# Mutating a minibinder against ribonuclease VapC

The target is ribonuclease VapC from an Alphaproteobacteria bacterium.

Target sequence: MLRACARFRLRHVEGPHGYGRCGRLGSQPSQGAPFLLIDSDVVIGFLRGRAPAREAISKQHPVRISTVTYMEVAQGVRNRQELQLFRWTVRTYGWRILPLTEEIGSRAISYVEEYALSHGMRMGDALVAASAVVSGLGLLTGNVRHYRFLPGLALERYDPAGRSV

Starting binder: DRIRREAQRLLRLAERASSDPELARILRTLVENFVFVQPHRRGRDPSGADRELMRRLAEFVAEFFGIDPEDFQRALDQFQ

In silico complex, binder last:
């Protein structure tokens, strides 16, 4: 029952006054949708023409992936041609690859110490989750059970079959 | 709309030019993704942006077939 509740609709949090226009927008005035870090299963689905992945990717402007996700996709391609498709996709669509910063590393260490024994959390998942949380992003993944026990991580479910769960 | 038609012409030509099923699959995926998820265009010259995108797609396809991009473009123009 421990799943990260997506505190989506953060627009409900209206400070007593401030100005949501400046303080809320940061540097991305054209984006009104939730910002998501995209997990490797979604990217691989996109490279293989899966309609649900195509739909999910189309909603991101820009697509953001972690360095771990980049490496996982590169490991998961079937051949050199699929790797070249991936690299072309990243360049042509202007996907952002988030670096592994010192803060992300520290957060991932804390996640592994807290959850590896109790929930089987793996190093790669810890780094992906840390990247999302440190960057203020939700995570789009089909592997929801890998992450739903983490507090403070907003999860969006990806269904590779295109069905609502 | 124009991008969709040109991308589909490219796909048909490339599928006819290759007997390798894996290359055909990758190309079909690339073209279908490109048609469905087009890069965002800003308030600049949309026609120029479309041409640049199609050029990038054609260059990628030509590279996989080891074809001079100019020769590939010429073949594409003949294929209706």
């Amino acid at each position: 029952m421990l799943r990260a509740c997506a505190r989506f609709r953060l627009r409900h949090v209206e400070g007593p006054h401030g100005y949501g226009r400046c303080g809320r927008l940061g540097s991305q005035p054209s984006q009104g949708a939730p910002f998501l870090l995209i997990d490797s299963d979604v990217v691989i689905g996109f490279l293989r023409g899966r309609a649900p992945a195509r739909e999910a990717i189309s909603k991101q402007h820009p697509v953001r992936i972690s360095t771990v996700t980049y490496m996982e996709v590169a490991q998961g391609v079937r051949n050199r041609q699929e790797l070249q498709l991936f690299r072309w996709t990243v360049r042509t669509y202007g996907w952002r690859i988030l670096p592994l910063t010192e803060e992300i590393g520290s957060r991932a260490i804390s996640y592994v110490e807290e959850y590896a024994l109790s929930h089987g959390m793996r190093m790669g998942d810890a780094l992906v989750a840390a990247s999302a949380v440190v960057s203020g992003l939700g995570l789009l993944t089909g592997n929801v059970r890998h992450y739903r026990f983490l507090p403070g991580l907003a999860l969006e479910r990806y269904d590779p079959a295109g069905r609502s769960v | 709309d124009r991008i969709r038609r040109e991308a589909q012409r490219l796909l048909r030509l490339a599928e006819r030019a290759s007997s390798d099923p894996e290359l055909a699959r990758i190309l079909r995926t690339l073209v279908e993704n490109f048609v469905f998820v087009q890069p965002h265009r800003r308030g600049r010259d949309p026609s120029g942006a479309d041409r640049e995108l199609m050029r990038r797609l054609a260059e990628f396809v030509a590279e996989f077939f080891g074809i001079d991009p100019e020769d590939f473009q010429r073949a594409l123009d003949q294929f209706q």

Every structure here is computed and every binding outcome is inferred from those structures; nothing has been measured.

## Helix 3 at the target's W88

The first mutant carries F60M, in binder helix 3, where the phenylalanine rests against target W88. It is a stronger predicted hit than the starting design and becomes the incumbent. M60 keeps the W88 contact, although binder L23 and L57 lose theirs. A flexible hydrophobic chain may fit beside the indole more easily than a rigid ring.

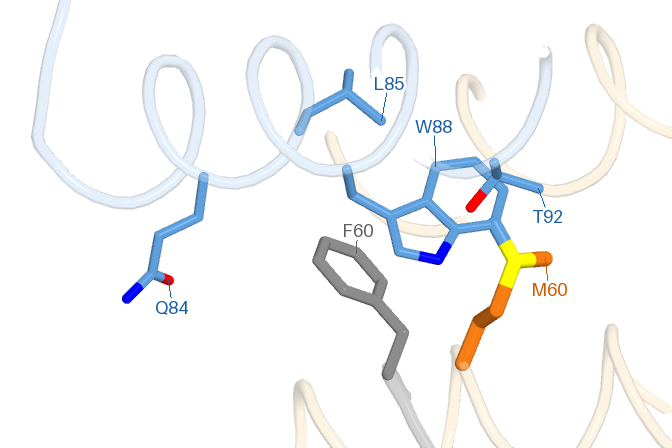
F60M with target Q84, L85, W88 and T92, with the old side chain gray, the new one orange and target residues blue. Only one of the repeated predictions is pictured each time, with dashes for its possible hydrogen bonds; the description keeps to bonds found in a majority of the models.

## Helix 2 and the polar contacts

Next come N33E and F36Q, in helix 2. N33 hydrogen-bonds to target R54 and the backbone of target F46, while F36 lies against R54. Should these be adopted, the target is expected to be held far more weakly. The model finds no reliable placement for the mutant. Glutamate cannot donate hydrogen bonds as asparagine does, and glutamine has no ring to lay against arginine; either could matter.

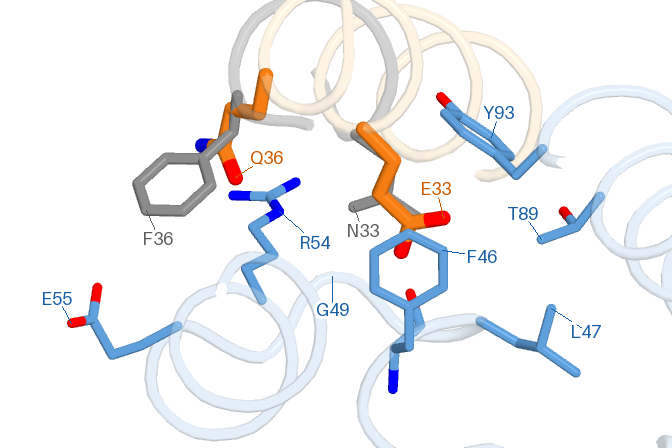
N33E and F36Q, laid onto the earlier pose, with target F46, R54 and Y93.

E22A, E32D and F64S alter a hydrogen-bond partner of target N79, a salt-bridge partner of target R54 and a ring touching target Q84 and L85, respectively. Predicted affinity stands far below the incumbent's, and the docking becomes uncertain. Each side chain gets shorter and may no longer reach its partner, but their effects cannot be separated.

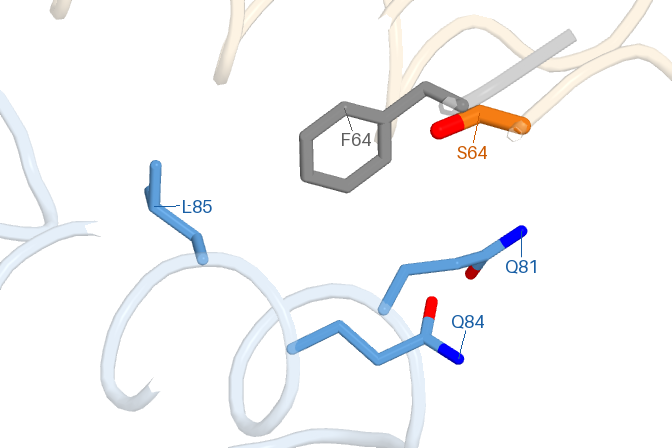
F64S, laid onto the earlier pose, with target Q81, Q84 and L85.

E32R and F36I change the acid and the ring that both meet target R54. Per the model, they probably lower affinity sharply, and no dependable complex emerges. I suspect repulsion where there was a salt bridge, perhaps compounded by losing the flat aromatic face.

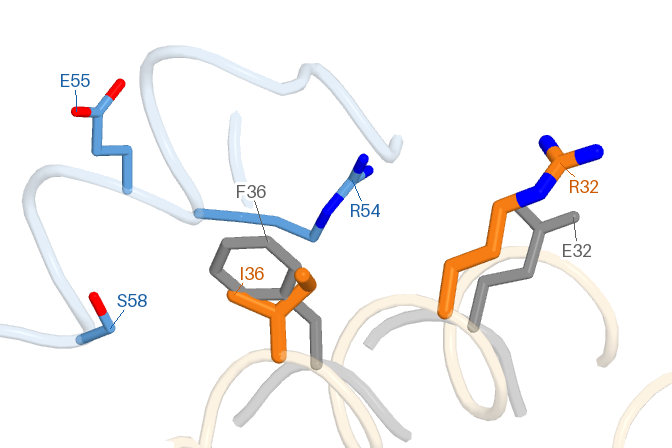
F36I and E32R with target R54, E55 and S58.

## Both helices around W88 and Y93

R56S and F64M are in helix 3, where R56 only grazes target T92 and F64 touches target Q84 and L85. This mutant shows better predicted binding and becomes the incumbent. S56 hydrogen-bonds with target W88, including through backbone, M64 keeps the ring's partners, and binder L57 returns to W88. A small polar residue may let the helix settle closer, though the methionine could equally be responsible.

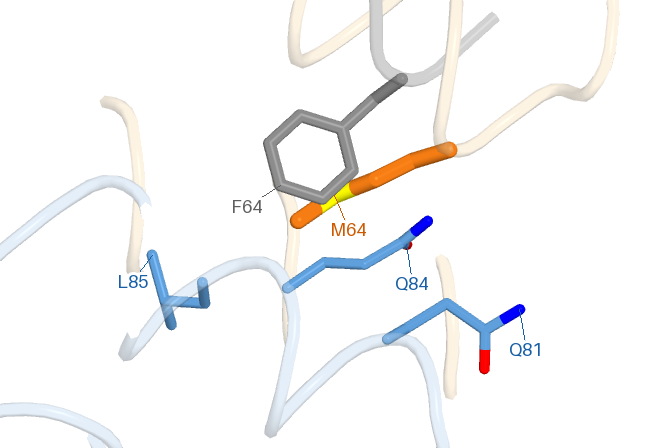
F64M with target Q81, Q84 and L85.

The next mutant combines F34E, S56G and E63I. F34 lies against target W88 and makes a backbone hydrogen bond with target Y93, S56 bonds to W88, and E63 brushes target Q84. It is a far weaker predicted hit than the incumbent, with no trustworthy pose. A charge against the indole is probably costly, and glycine both removes the hydroxyl and tends to loosen a helix.

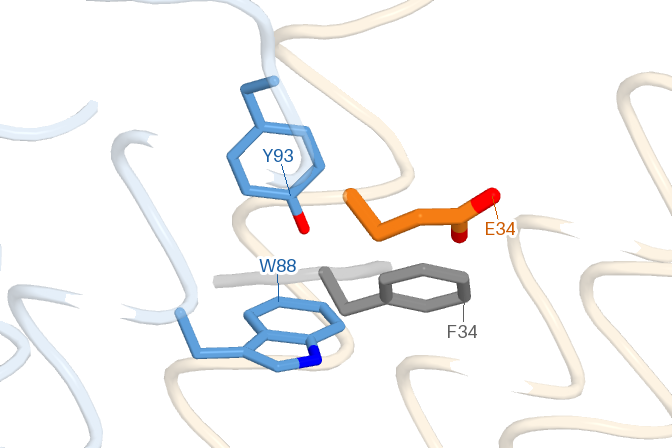
F34E with target W88 and Y93.

A49R changes a helix 3 alanine that has no persistent contact with the target. With it, the target is predicted to be held more weakly. R49 makes no lasting contact either, but in the binder's loop V37 loses target S58 and its backbone bond with target Y93, and P39 leaves target T92. Any effect seems indirect, and the contacts do not reveal its cause.

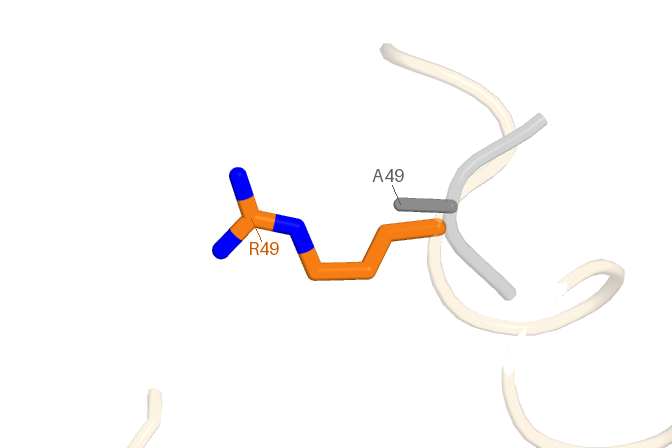
A49R, with no target residue close enough to draw.

L23K, N33G and L57R replace a leucine skimming target Q81, the asparagine bonded to target F46, R54 and Y93, and a leucine against target W88. Computed affinity falls far below the incumbent's, and the binder cannot be placed with confidence. Losing the amide while charging two hydrophobic positions offers several plausible causes.

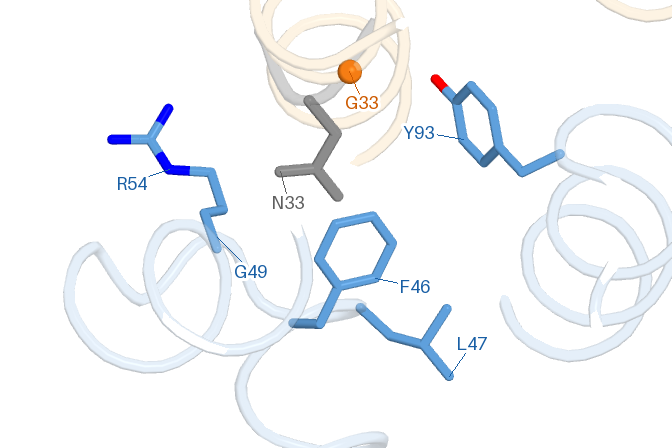
N33G with target F46, R54 and Y93.

L30A, F34V and F36Y all sit in helix 2. L30 touches target L85 and W88, F34 meets W88 and Y93, and F36 lies against R54. Per the model, the trio probably boosts affinity, and it becomes the incumbent. A30 only brushes L85, V34 keeps W88 but loses the Y93 bond, and Y36 stays on R54. Binder V37 gains R54, L53 gains W88 and M60 gains L85. Less bulk on helix 2 may let helix 3 close in, but no single mutation can take the credit.

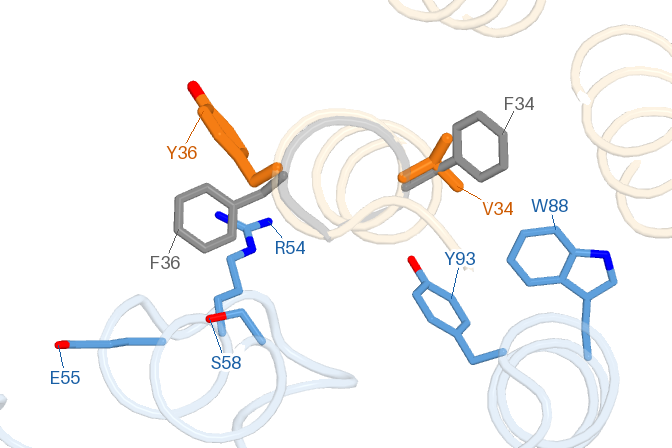
F34V and F36Y with target R54, S58, W88 and Y93.

A49R is now tried on this incumbent, whose A49 also stays clear of the target. Predicted binding is essentially unchanged, and the alanine stays. R49 again finds no steady partner, so the earlier penalty may have depended on the surrounding design.

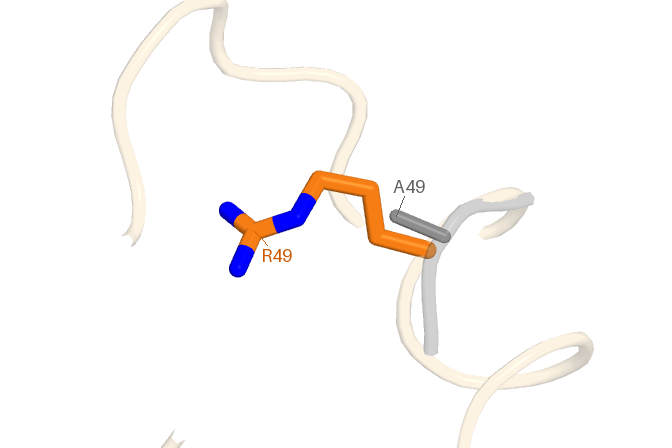
A49R, with no target residue within drawing range.

## Along helix 3

E15R alters a helix 1 residue with no stable target contact, and L53Q replaces a helix 3 leucine resting on target W88. The pair makes a far weaker predicted hit than the incumbent. R15 finds no partner, Q53 lies against target T92 instead of W88, and binder N33 loses its bond to the F46 backbone. New contacts from binder S56 to W88 and T92 evidently do not compensate.

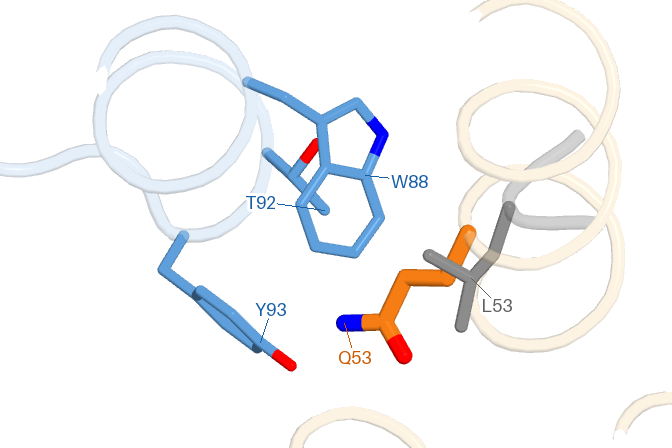
L53Q with target W88, T92 and Y93.

L53Q is then made alone, changing only that leucine against W88. Should it be adopted, the modelled hold on the target will be much weaker. Q53 again moves to T92, and binder E22, V37 and P39 each lose a contact. This mutation is therefore enough for a large predicted loss, probably because a polar amide covers the indole poorly.

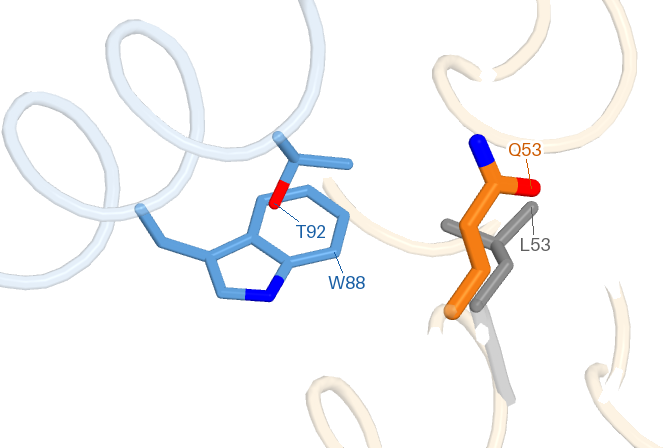
L53Q with target W88 and T92.

L57M and M60I change two helix 3 residues that touch target W88, with M60 also reaching L85. Predicted affinity stands far below the incumbent's. Both replacements still touch W88, and I60 trades L85 for Q84. The contacts hardly explain so large a drop; shape may matter, and the β-branched isoleucine is less suited to a helix.

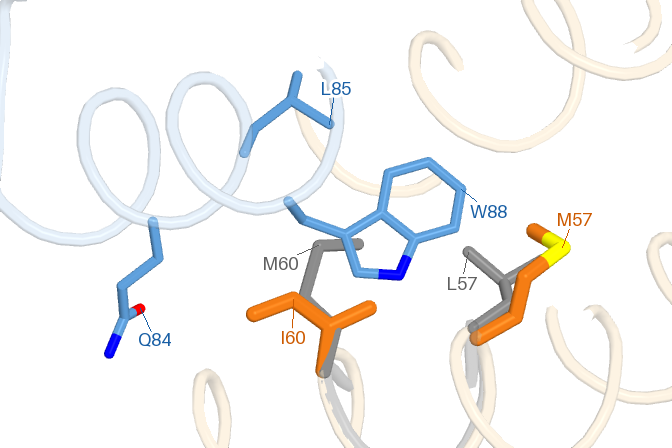
M60I and L57M with target Q84, L85 and W88.

E22D, L53Q and M60F change the binder's hydrogen-bond partner for target N79, its leucine on W88 and its methionine on L85 and W88. The model suggests they lower affinity greatly. D22 only skims N79 and Q81, Q53 leaves W88 and grazes Y93, and F60 touches Q84, L85 and W88. Since L53Q is so costly alone, we learn little about the other two.

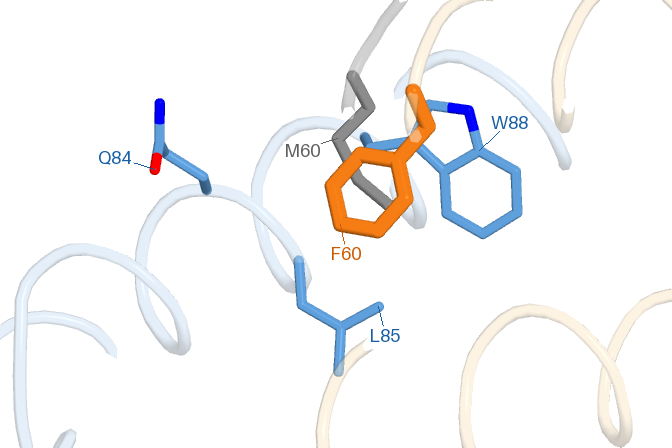
M60F with target Q84, L85 and W88.

R44I changes a loop residue with no consistent target contact, alongside L53Q at the leucine on W88. This mutant shows far poorer predicted binding. I44 finds no partner, Q53 lies against target T92 and Y93, and binder V37 loses R54, S58 and its backbone bond with Y93. The leucine's departure from W88 is again the simplest explanation.

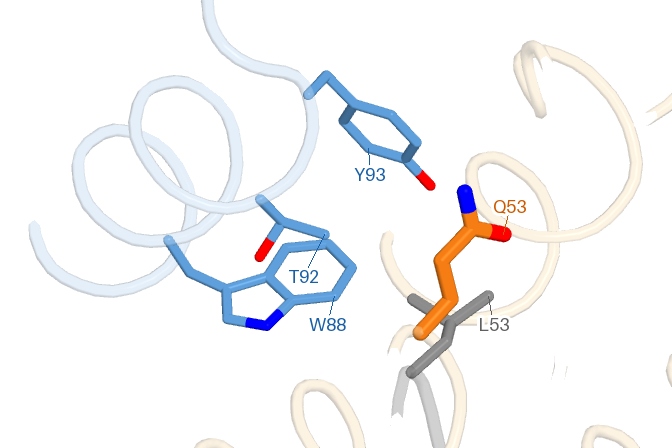
L53Q with target W88, T92 and Y93.

## Helix 2 and the adjoining loop

V34N replaces the helix 2 valine that sits against target W88. It gives a much weaker predicted hit than the incumbent. N34 leaves W88 to hydrogen-bond with target Y93, while binder N33 loses its own backbone bond to that tyrosine. Phenylalanine and valine both touch W88 from here, so I infer that nonpolar cover is worth more than the new bond.

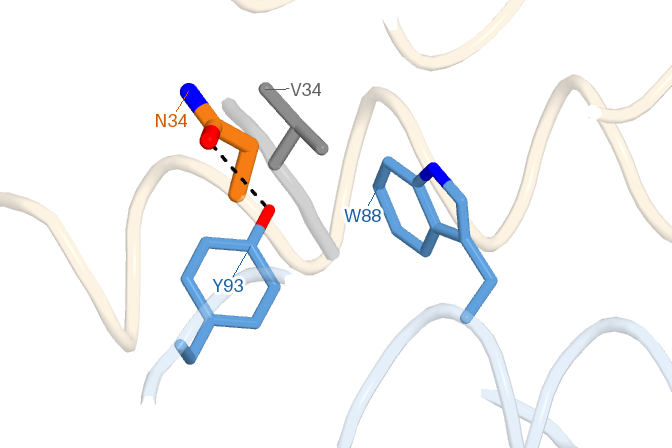
V34N with target W88 and Y93.

T29V, V34N and P39A change a threonine against target R48, the valine on W88 and a loop proline against T92 and Y93. With these, the target is expected to be held far more weakly. The binder shifts position: V29 touches R48 and L85, N34 bonds to Y93 instead of covering W88, and A39 loses steady contact. V34N could account for the drop, leaving the other two unresolved.

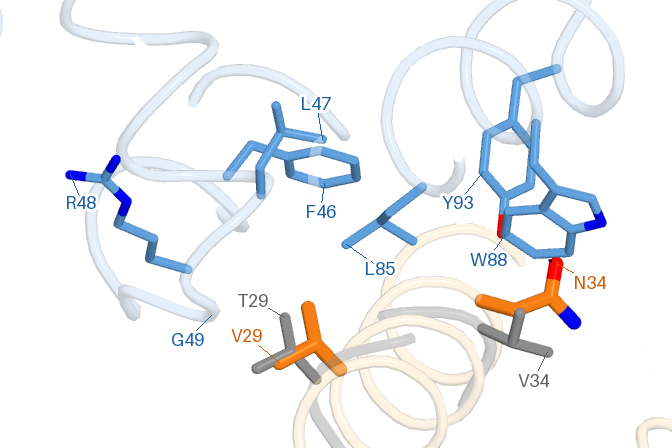
T29V and V34N with target R48, L85, W88 and Y93.

## What the target wants

The best design carries L30A, F34V, F36Y, R56S, F60M and F64M. Its predicted binding is far better than the starting design's, and its interface is modelled with confidence.

Final binder: DRIRREAQRLLRLAERASSDPELARILRTAVENVVYVQPHRRGRDPSGADRELMRSLAEMVAEMFGIDPEDFQRALDQFQ

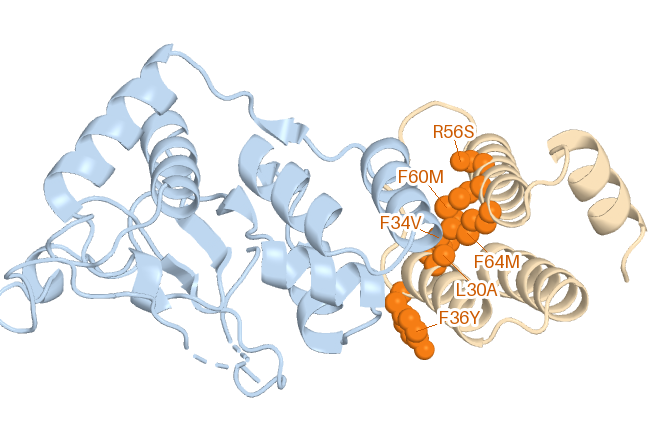
The final complex, with the target pale blue, the binder pale orange and side chains that differ from the start as orange spheres.

Above all, the predictions favor nonpolar cover for target W88 and L85, supplied by binder V34, L53, L57 and M60, with I26 and M64 continuing toward target Q81. Single mutations give the clearest evidence: methionine over phenylalanine at 60, and hydrophobic residues over amides at 34 and 53. Alanine at 30 and a hydrogen-bonding serine at 56 belong to favored combinations but are not tested alone.

Around target R54, the predictions favor keeping binder E32 for the salt bridge, N33 for its bonds to R54 and the F46 backbone, and an aromatic at 36, though these too are changed only in groups. Binder V37 and P39 cover target Y93, while E22 and R25 pair with target N79 and E82.

The changes to avoid, on these predictions, are trading hydrophobic contact with W88 for a polar group and, less certainly, facing R54 with a positive charge. Even hydrophobic swaps at 57 and 60 fare badly together, and arginine at the noncontacting position 49 brings no predicted gain.